# Refining a nanobody against a bacterial Imm33-like domain-containing protein

The target is an Imm33-like domain-containing protein from bacteria: MEKQEDVCSRFGAVAEPPALGAKLGIALATIGELPINGLRVRLDEACGWFIWGGGEASTDPDFYQPLHVAHVAEFLPSVEPYLSLPPGYRFQIAGGHEDVWFDPALLAEK

The starting nanobody, numbered sequentially along its chain: EVQLLESGGGEVQPGGSLRLSCAASGFRVSSSWTSWYRQAPGKQREWVSEIDFLGRIRYAESVKGRFTISRDNAKNTLYLQMSSLRAEDTAVYYCAKDQIDGEYEFGLHWGQGTLVTVKP

Folding the sequences together gives this model.
């Protein structure tokens, strides 16, 4: 499994490792669907990751469940190498496919 | 609509015990991240204990070994069994449900609270 600093280096990103006790959002009902998607926004009280499988994320209030970073590998071990990508980054992964990019809209203030 | 109703508070002497209940509606405690918080007079509300989505339990250091969180999925109710109570445990106790909406907001839905007073 590729290390987090190696993924960040490959995409020219400065790593921001999330605390293992921080919360992220994961759409547990979508596990098993491909591609696996992640996006990271900047939050004060959470690491900012939101992760789901398949197509478009739902806007339902219960789409994501909170989960500590330390436990994400129990559900989706394949996302662990990407978790140090800083806020503003997205990824999509499926088998041998990998797409990682910066989306400045994720950092827009509300 | 999500609602949480705490009960079981009261006055107790030091070293005593109480069992708090939190009746939930509008969601299933069995598949939710639920927790107990407390707020002493003049202090900020503080986290006490939680059961996460996976059923894993954590406690604040100040209550470890004295408080036990549990749930009854058939009754859709969260509990806090408190024992070896101390004066510093005096507070309004709240149950809460974690939630995330589609705007990437972490938040808590709160109950109204139940008062626990520990006095000689």
């Amino acid at each position: 499994m590729e290390k987090q600093e190696d993924v960040c280096s490959r995409f020219g990103a400065v790593a921001e490792p999330p605390a293992l006790g921080a919360k992220l959002g994961i759409a547990l009902a979508t596990i098993g669907e491909l591609p696996i998607n992640g996006l990271r926004v900047r939050l004060d009280e959470a690491c900012g990751w939101f992760i789901w499988g398949g197509g478009e994320a739902s806007t339902d209030p219960d789409f994501y469940q909170p989960l500590h970073v330390a436990h994400v590998a129990e559900f989706l071990p394949s996302v662990e190498p990407y978790l140090s990508l800083p806020p503003g980054y997205r990824f999509q992964i499926a088998g041998g496919h990998e797409d990682v990019w910066f989306d400045p809209a994720l950092l827009a203030e509300k | 609509e999500v609602q949480l109703l705490e009960s079981g508070g009261g006055e107790v002497q030091p070293g005593g015990s109480l069992r708090l209940s939190c009746a939930a509606s509008g969601f299933r405690v069995s598949s939710s991240w639920t927790s107990w918080y407390r707020q002493a007079p003049g202090k900020q509300r503080e986290w006490v204990s939680e059961i996460d989505f996976l059923g894993r339990i954590r406690y604040a250091e100040s209550v470890k070994g004295r408080f036990t969180i549990s749930r009854d999925n058939a009754k859709n109710t969260l509990y806090l069994q408190m024992s070896s109570l101390r004066a510093e445990d005096t507070a309004v106790y709240y149950c809460a449900k974690d939630q995330i909406d589609g705007e990437y907001e972490f938040g808590l839905h709160w109950g109204q609270g139940t008062l626990v007073t520990v006095k000689p």

Every structure and effect described here comes from computational prediction rather than measurement.

## 1. Tryptophan 33 to leucine

With tryptophan 33 changed to leucine in the binder's CDR1 loop, predicted binding is much stronger than for the starting design. Leucine keeps the contacts with target Lys23 and Pro66 but gives up Leu67 and His68. Binder Glu50 now hydrogen-bonds to target His68, and binder Phe53 and Leu54 gain packing, so the smaller side chain may let CDR2 settle better. This candidate becomes the parent, the design on which edits are made.

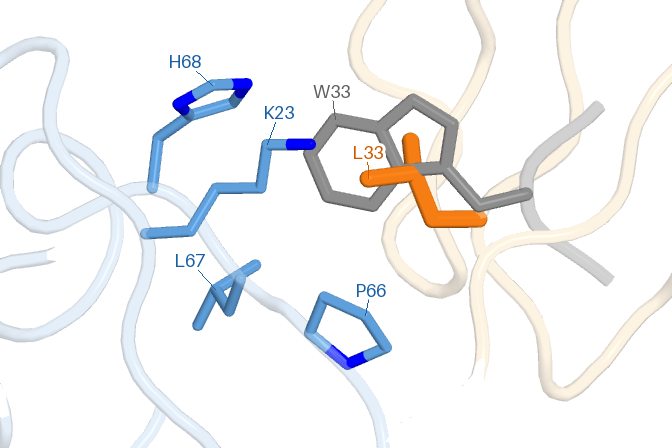
Tryptophan 33 (gray) to leucine (orange), with target Lys23, Pro66, Leu67 and His68 (blue). Each close-up shows one of several predicted models, with close polar atoms joined by dashes; a bond that most other predictions lack is treated as absent in the text.

## 2. Tyrosine 104 to leucine

Relative to the parent, editing tyrosine 104 to leucine in CDR3 makes the modelled interaction much weaker. Tyrosine lies against target Leu39, Val41, Phe50 and Tyr64, whereas leucine reaches only Phe50 and Tyr64. Covering this hydrophobic patch seems to require the ring's reach.

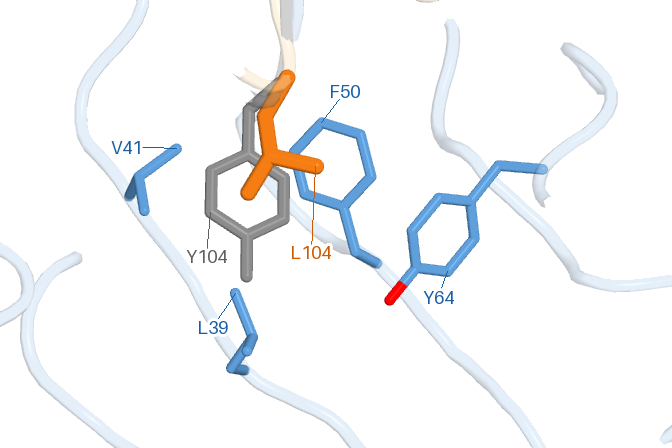
Tyrosine 104 to leucine, with target Leu39, Val41, Phe50 and Tyr64.

## 3. Glutamate 50 to leucine

The predicted effect of glutamate 50 to leucine on binding is neutral. This CDR2 position trades its hydrogen bond to target His68 for packing, while binder Arg58 loses hold of that histidine. Gains and losses may cancel, and the parent keeps Glu50.

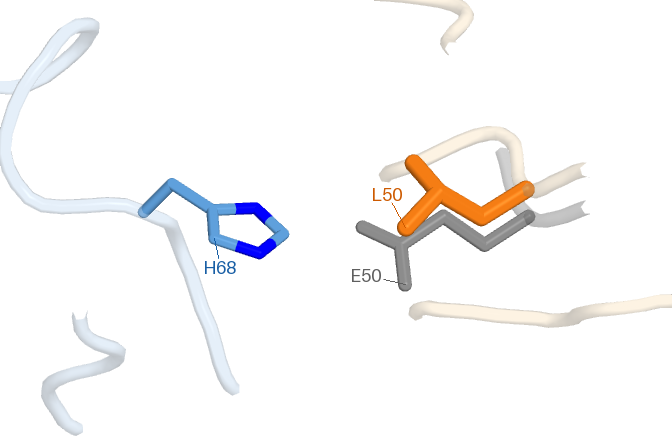
Glutamate 50 to leucine, with target His68.

## 4. Arginine 56 to aspartate

With arginine 56 changed to aspartate in CDR2, computed binding is weaker than for the parent. Aspartate adds a hydrogen bond to target His71 but forfeits the salt bridge to target Glu74. A negative charge near that glutamate is probably unfavorable.

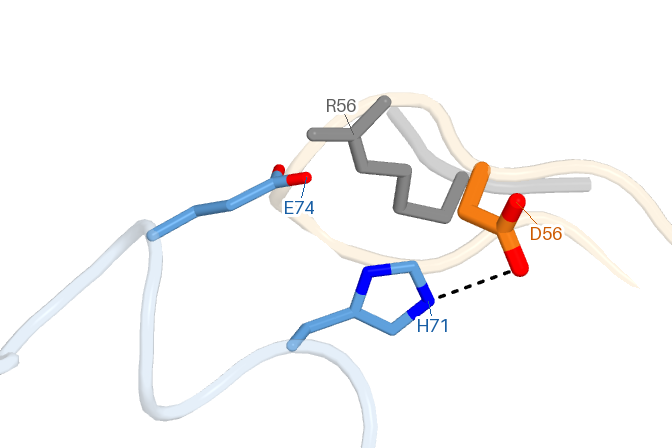
Arginine 56 to aspartate, with target His71 and Glu74.

## 5. Phenylalanine 106 to asparagine

Relative to the parent, phenylalanine 106 to asparagine greatly weakens the predicted interaction. The CDR3 ring nestles among target Lys23, Leu24, Leu43, Ala46, Phe50 and Pro66. With small, polar asparagine, the binder cannot be placed reliably, which suggests that the ring is a hydrophobic anchor.

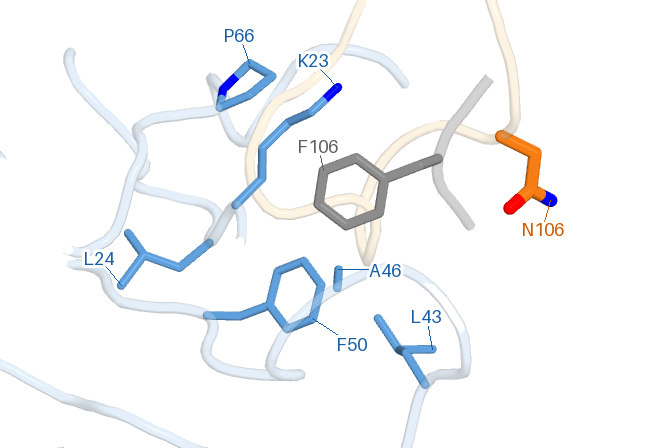
Phenylalanine 106 to asparagine, overlaid on the parent's pose, with target Lys23, Leu24, Leu43, Ala46, Phe50 and Pro66.

## 6. Aspartate 52 to tyrosine

The expected effect of aspartate 52 to tyrosine on binding is strongly negative. In CDR2, aspartate only grazes target Leu67 and His71, and the tyrosine candidate yields no dependable bound structure. A position with little contact may still lack room for a ring.

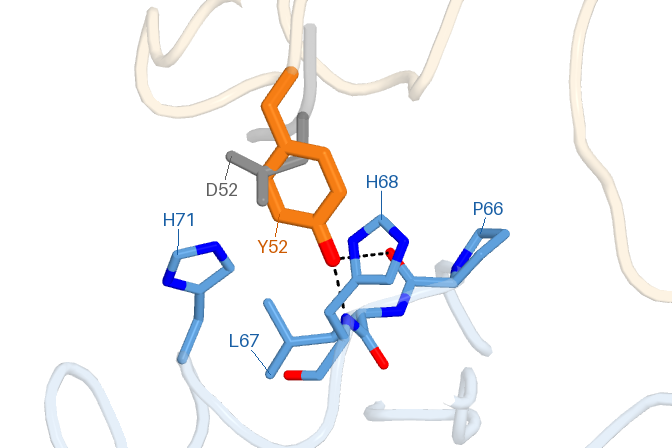
Aspartate 52 to tyrosine, with target Pro66, Leu67, His68 and His71.

## 7. Phenylalanine 53 to tyrosine

With phenylalanine 53 changed to tyrosine in CDR2, predicted binding is far weaker than for the parent. Phenylalanine contacts target Leu28, Gln65, Leu67 and Phe75. Tyrosine hydrogen-bonds to the backbone of target Pro66 but loses Phe75, so accommodating the hydroxyl may draw the ring out of its hydrophobic seat.

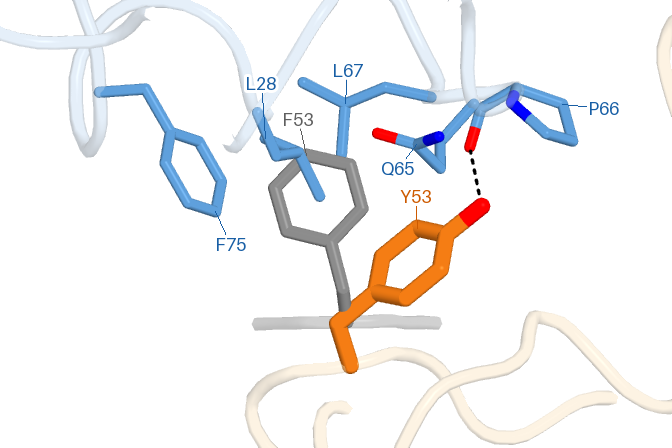
Phenylalanine 53 to tyrosine, with target Leu28, Gln65, Pro66, Leu67 and Phe75.

## 8. Phenylalanine 53 to isoleucine

Relative to the parent, phenylalanine 53 to isoleucine makes the computed interaction much weaker. Isoleucine touches the same target residues, so its contacts alone do not explain the result. A branched chain may fit less well than a flat ring, and binder Ile100 also loses its backbone hydrogen bond to target Asp62.

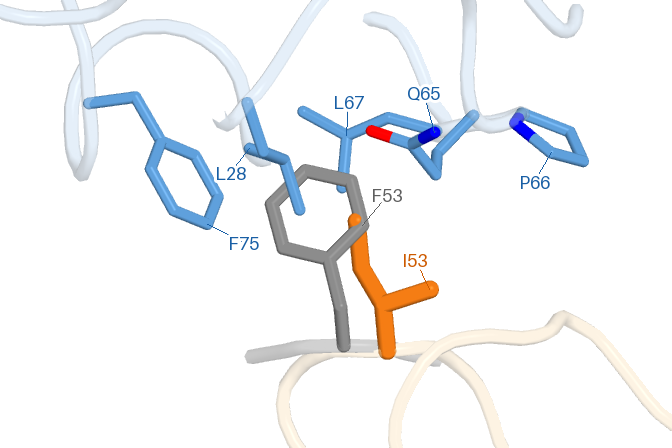
Phenylalanine 53 to isoleucine, with target Leu28, Gln65, Pro66, Leu67 and Phe75.

## 9. Phenylalanine 53 to serine

The modelled effect of phenylalanine 53 to serine on binding is strongly negative. Of the ring's contacts, only a faint one with target Leu28 survives. Serine is presumably too small and polar to cover this surface.

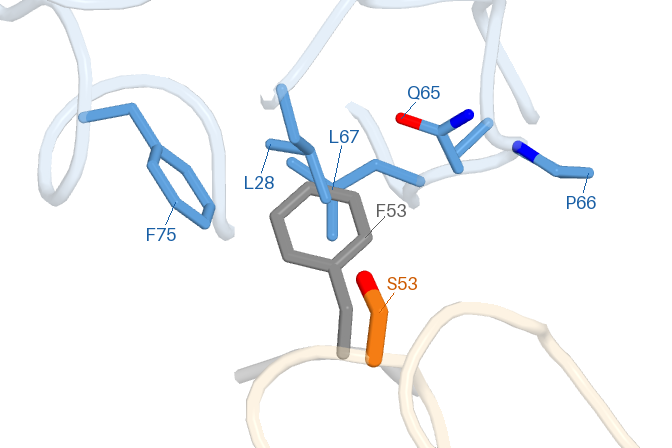
Phenylalanine 53 to serine, with target Leu28, Gln65, Pro66, Leu67 and Phe75.

## 10. Phenylalanine 53 to tryptophan

With phenylalanine 53 changed to tryptophan, expected binding is much weaker than for the parent. The binder's placement becomes uncertain, perhaps because the larger ring overfills the site. Aromatic character alone appears insufficient, and Phe53 stays.

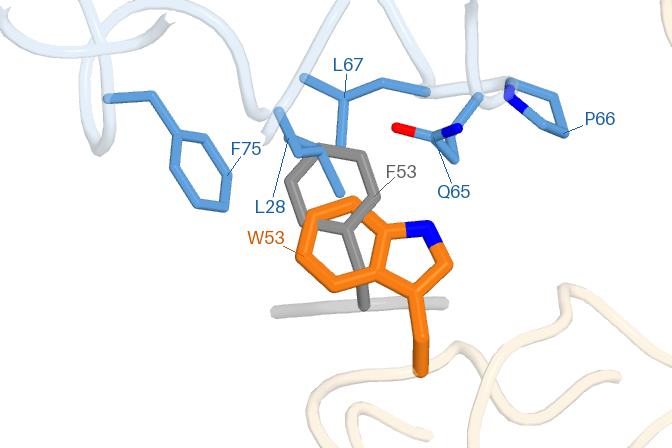
Phenylalanine 53 to tryptophan, with target Leu28, Gln65, Pro66, Leu67 and Phe75.

## 11. Arginine 58 to tyrosine

Relative to the parent, arginine 58 to tyrosine in CDR2 sharply weakens the predicted interaction. Arginine rests against target His68 and hydrogen-bonds to it, while tyrosine transfers both contacts to target His71. CDR3 also loses contacts with target Asp62 and Tyr64, suggesting a disturbance that spreads across the interface.

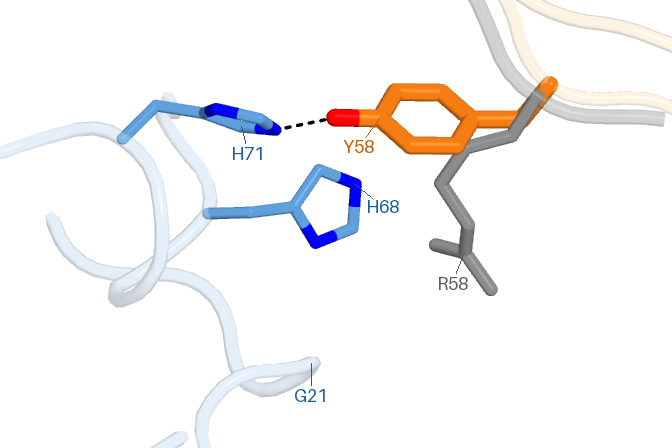
Arginine 58 to tyrosine, with target Gly21, His68 and His71.

## 12. Aspartate 98 to glutamate

The computed effect of aspartate 98 to glutamate on binding is positive. This CDR3 residue keeps its salt bridge to target Lys23 and its contact with Pro66, and now packs against the lysine too. Binder Phe53 and Ile100 also reach target Ile26 and Gln65, respectively. The extra methylene plausibly improves packing while preserving the charge pair. This candidate becomes the parent.

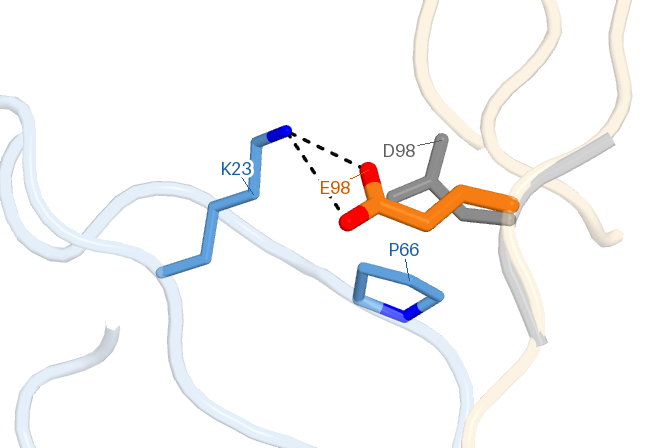
Aspartate 98 to glutamate, with target Lys23 and Pro66.

## 13. Arginine 56 to asparagine

With arginine 56 changed to asparagine, predicted binding is stronger than for the parent. Like aspartate, asparagine exchanges the salt bridge to target Glu74 for a hydrogen bond to target His71. Its neutral amide may avoid repelling Glu74, although the two edits are made on different parents. Asn56 is carried forward.

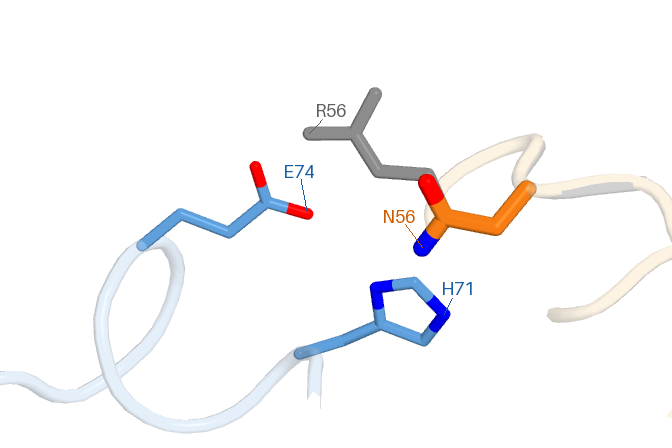
Arginine 56 to asparagine, with target His71 and Glu74.

## 14. Tyrosine 104 to proline

Relative to the parent, tyrosine 104 to proline makes the modelled interaction far weaker. Proline maintains no target contact, abandoning the patch that tyrosine covers. Binder Ile100 also loses its backbone bond to target Asp62, so proline's rigidity may reshape CDR3.

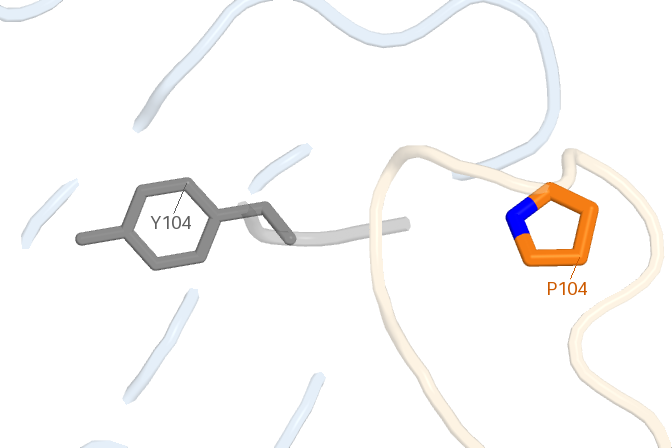
Tyrosine 104 to proline, with the parent overlaid on the new pose and no target residue near enough to draw.

## 15. Asparagine 56 to histidine

The predicted effect of asparagine 56 to histidine on binding is neutral. Histidine still leans on target His71 but hydrogen-bonds to target Glu74 instead. Either partner seems to serve, and the parent retains Asn56.

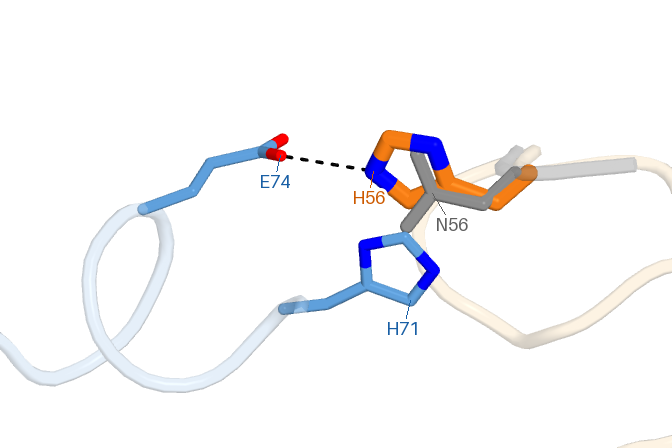
Asparagine 56 to histidine, with target His71 and Glu74.

## 16. Glutamine 99 to threonine

With glutamine 99 changed to threonine in CDR3, computed binding is about the same as for the parent. Glutamine brushes target Pro61 and Asp62, and threonine only Asp62, so there is apparently little to lose. The edit is not kept.

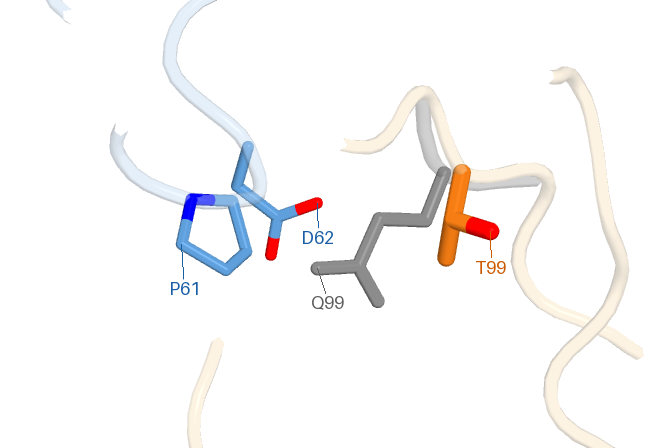
Glutamine 99 to threonine, with target Pro61 and Asp62.

## 17. Serine 32 to asparagine

Relative to the parent, serine 32 to asparagine makes the expected interaction neither stronger nor weaker. Both residues make only glancing contact with target Gln65, consistent with a peripheral CDR1 position. Ser32 remains.

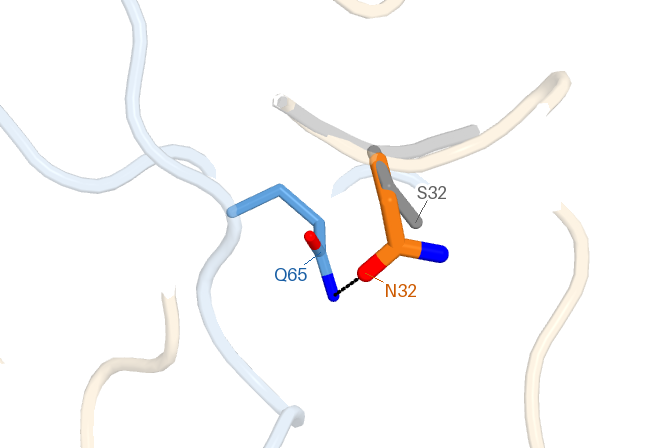
Serine 32 to asparagine, with target Gln65.

## 18. Glutamine 99 to tryptophan

The modelled effect of glutamine 99 to tryptophan on binding is neutral. Even this large ring merely skims target Asp62, suggesting that the side chain points mostly away from the interface. The parent is unchanged.

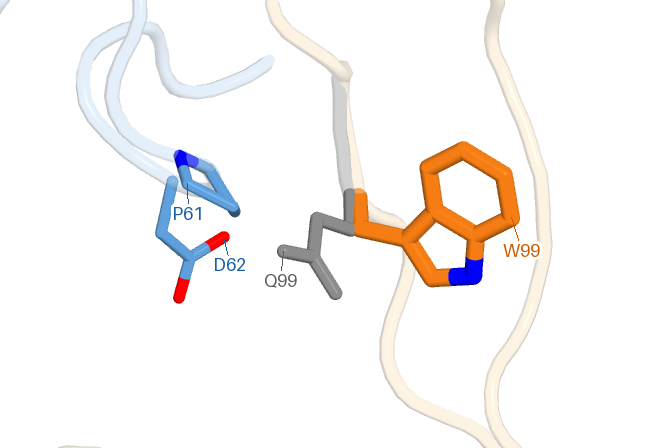
Glutamine 99 to tryptophan, with target Pro61 and Asp62.

## The resulting design

Candidate 13 is the best design overall, combining tryptophan 33 to leucine, aspartate 98 to glutamate and arginine 56 to asparagine. Its interface is modelled with confidence, and its predicted binding is much stronger than that of the starting design.

Its sequence is: EVQLLESGGGEVQPGGSLRLSCAASGFRVSSSLTSWYRQAPGKQREWVSEIDFLGNIRYAESVKGRFTISRDNAKNTLYLQMSSLRAEDTAVYYCAKEQIDGEYEFGLHWGQGTLVTVKP

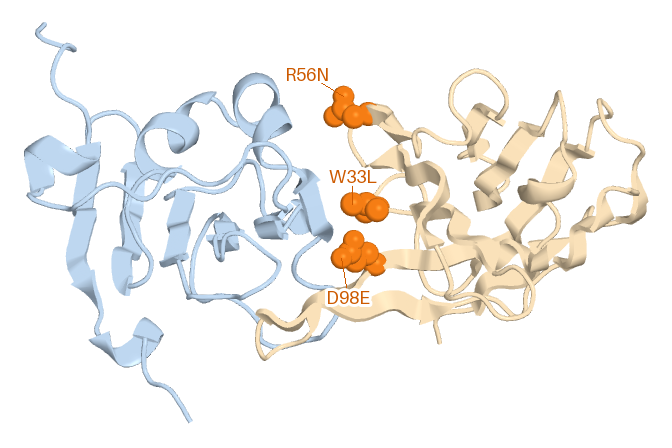
The whole final complex, with the target pale blue, the binder pale orange and the side chains that differ from the start as orange spheres.

## What this target wants from a binder

The predictions favor aromatic anchors on the target's hydrophobic patches. Binder Phe53 covers target Leu28, Leu67 and Phe75; binder Tyr104 spans target Leu39, Val41, Phe50 and Tyr64; and binder Phe106 sits among target Leu24, Leu43, Ala46 and Phe50. At binder position 33, however, leucine is preferred to the bulkier tryptophan.

Around these anchors, the predictions favor binder Glu98 paired with target Lys23, binder Arg58 against target His68, and a neutral hydrogen-bonding residue, asparagine or histidine, at binder position 56. Binder positions 32, 50 and 99 tolerate the edits tried without gaining from them.

In the binder, the predictions argue against removing an anchor ring, placing a bulky residue at position 52 or a negative charge at 56, and replacing Phe53 even with another aromatic residue.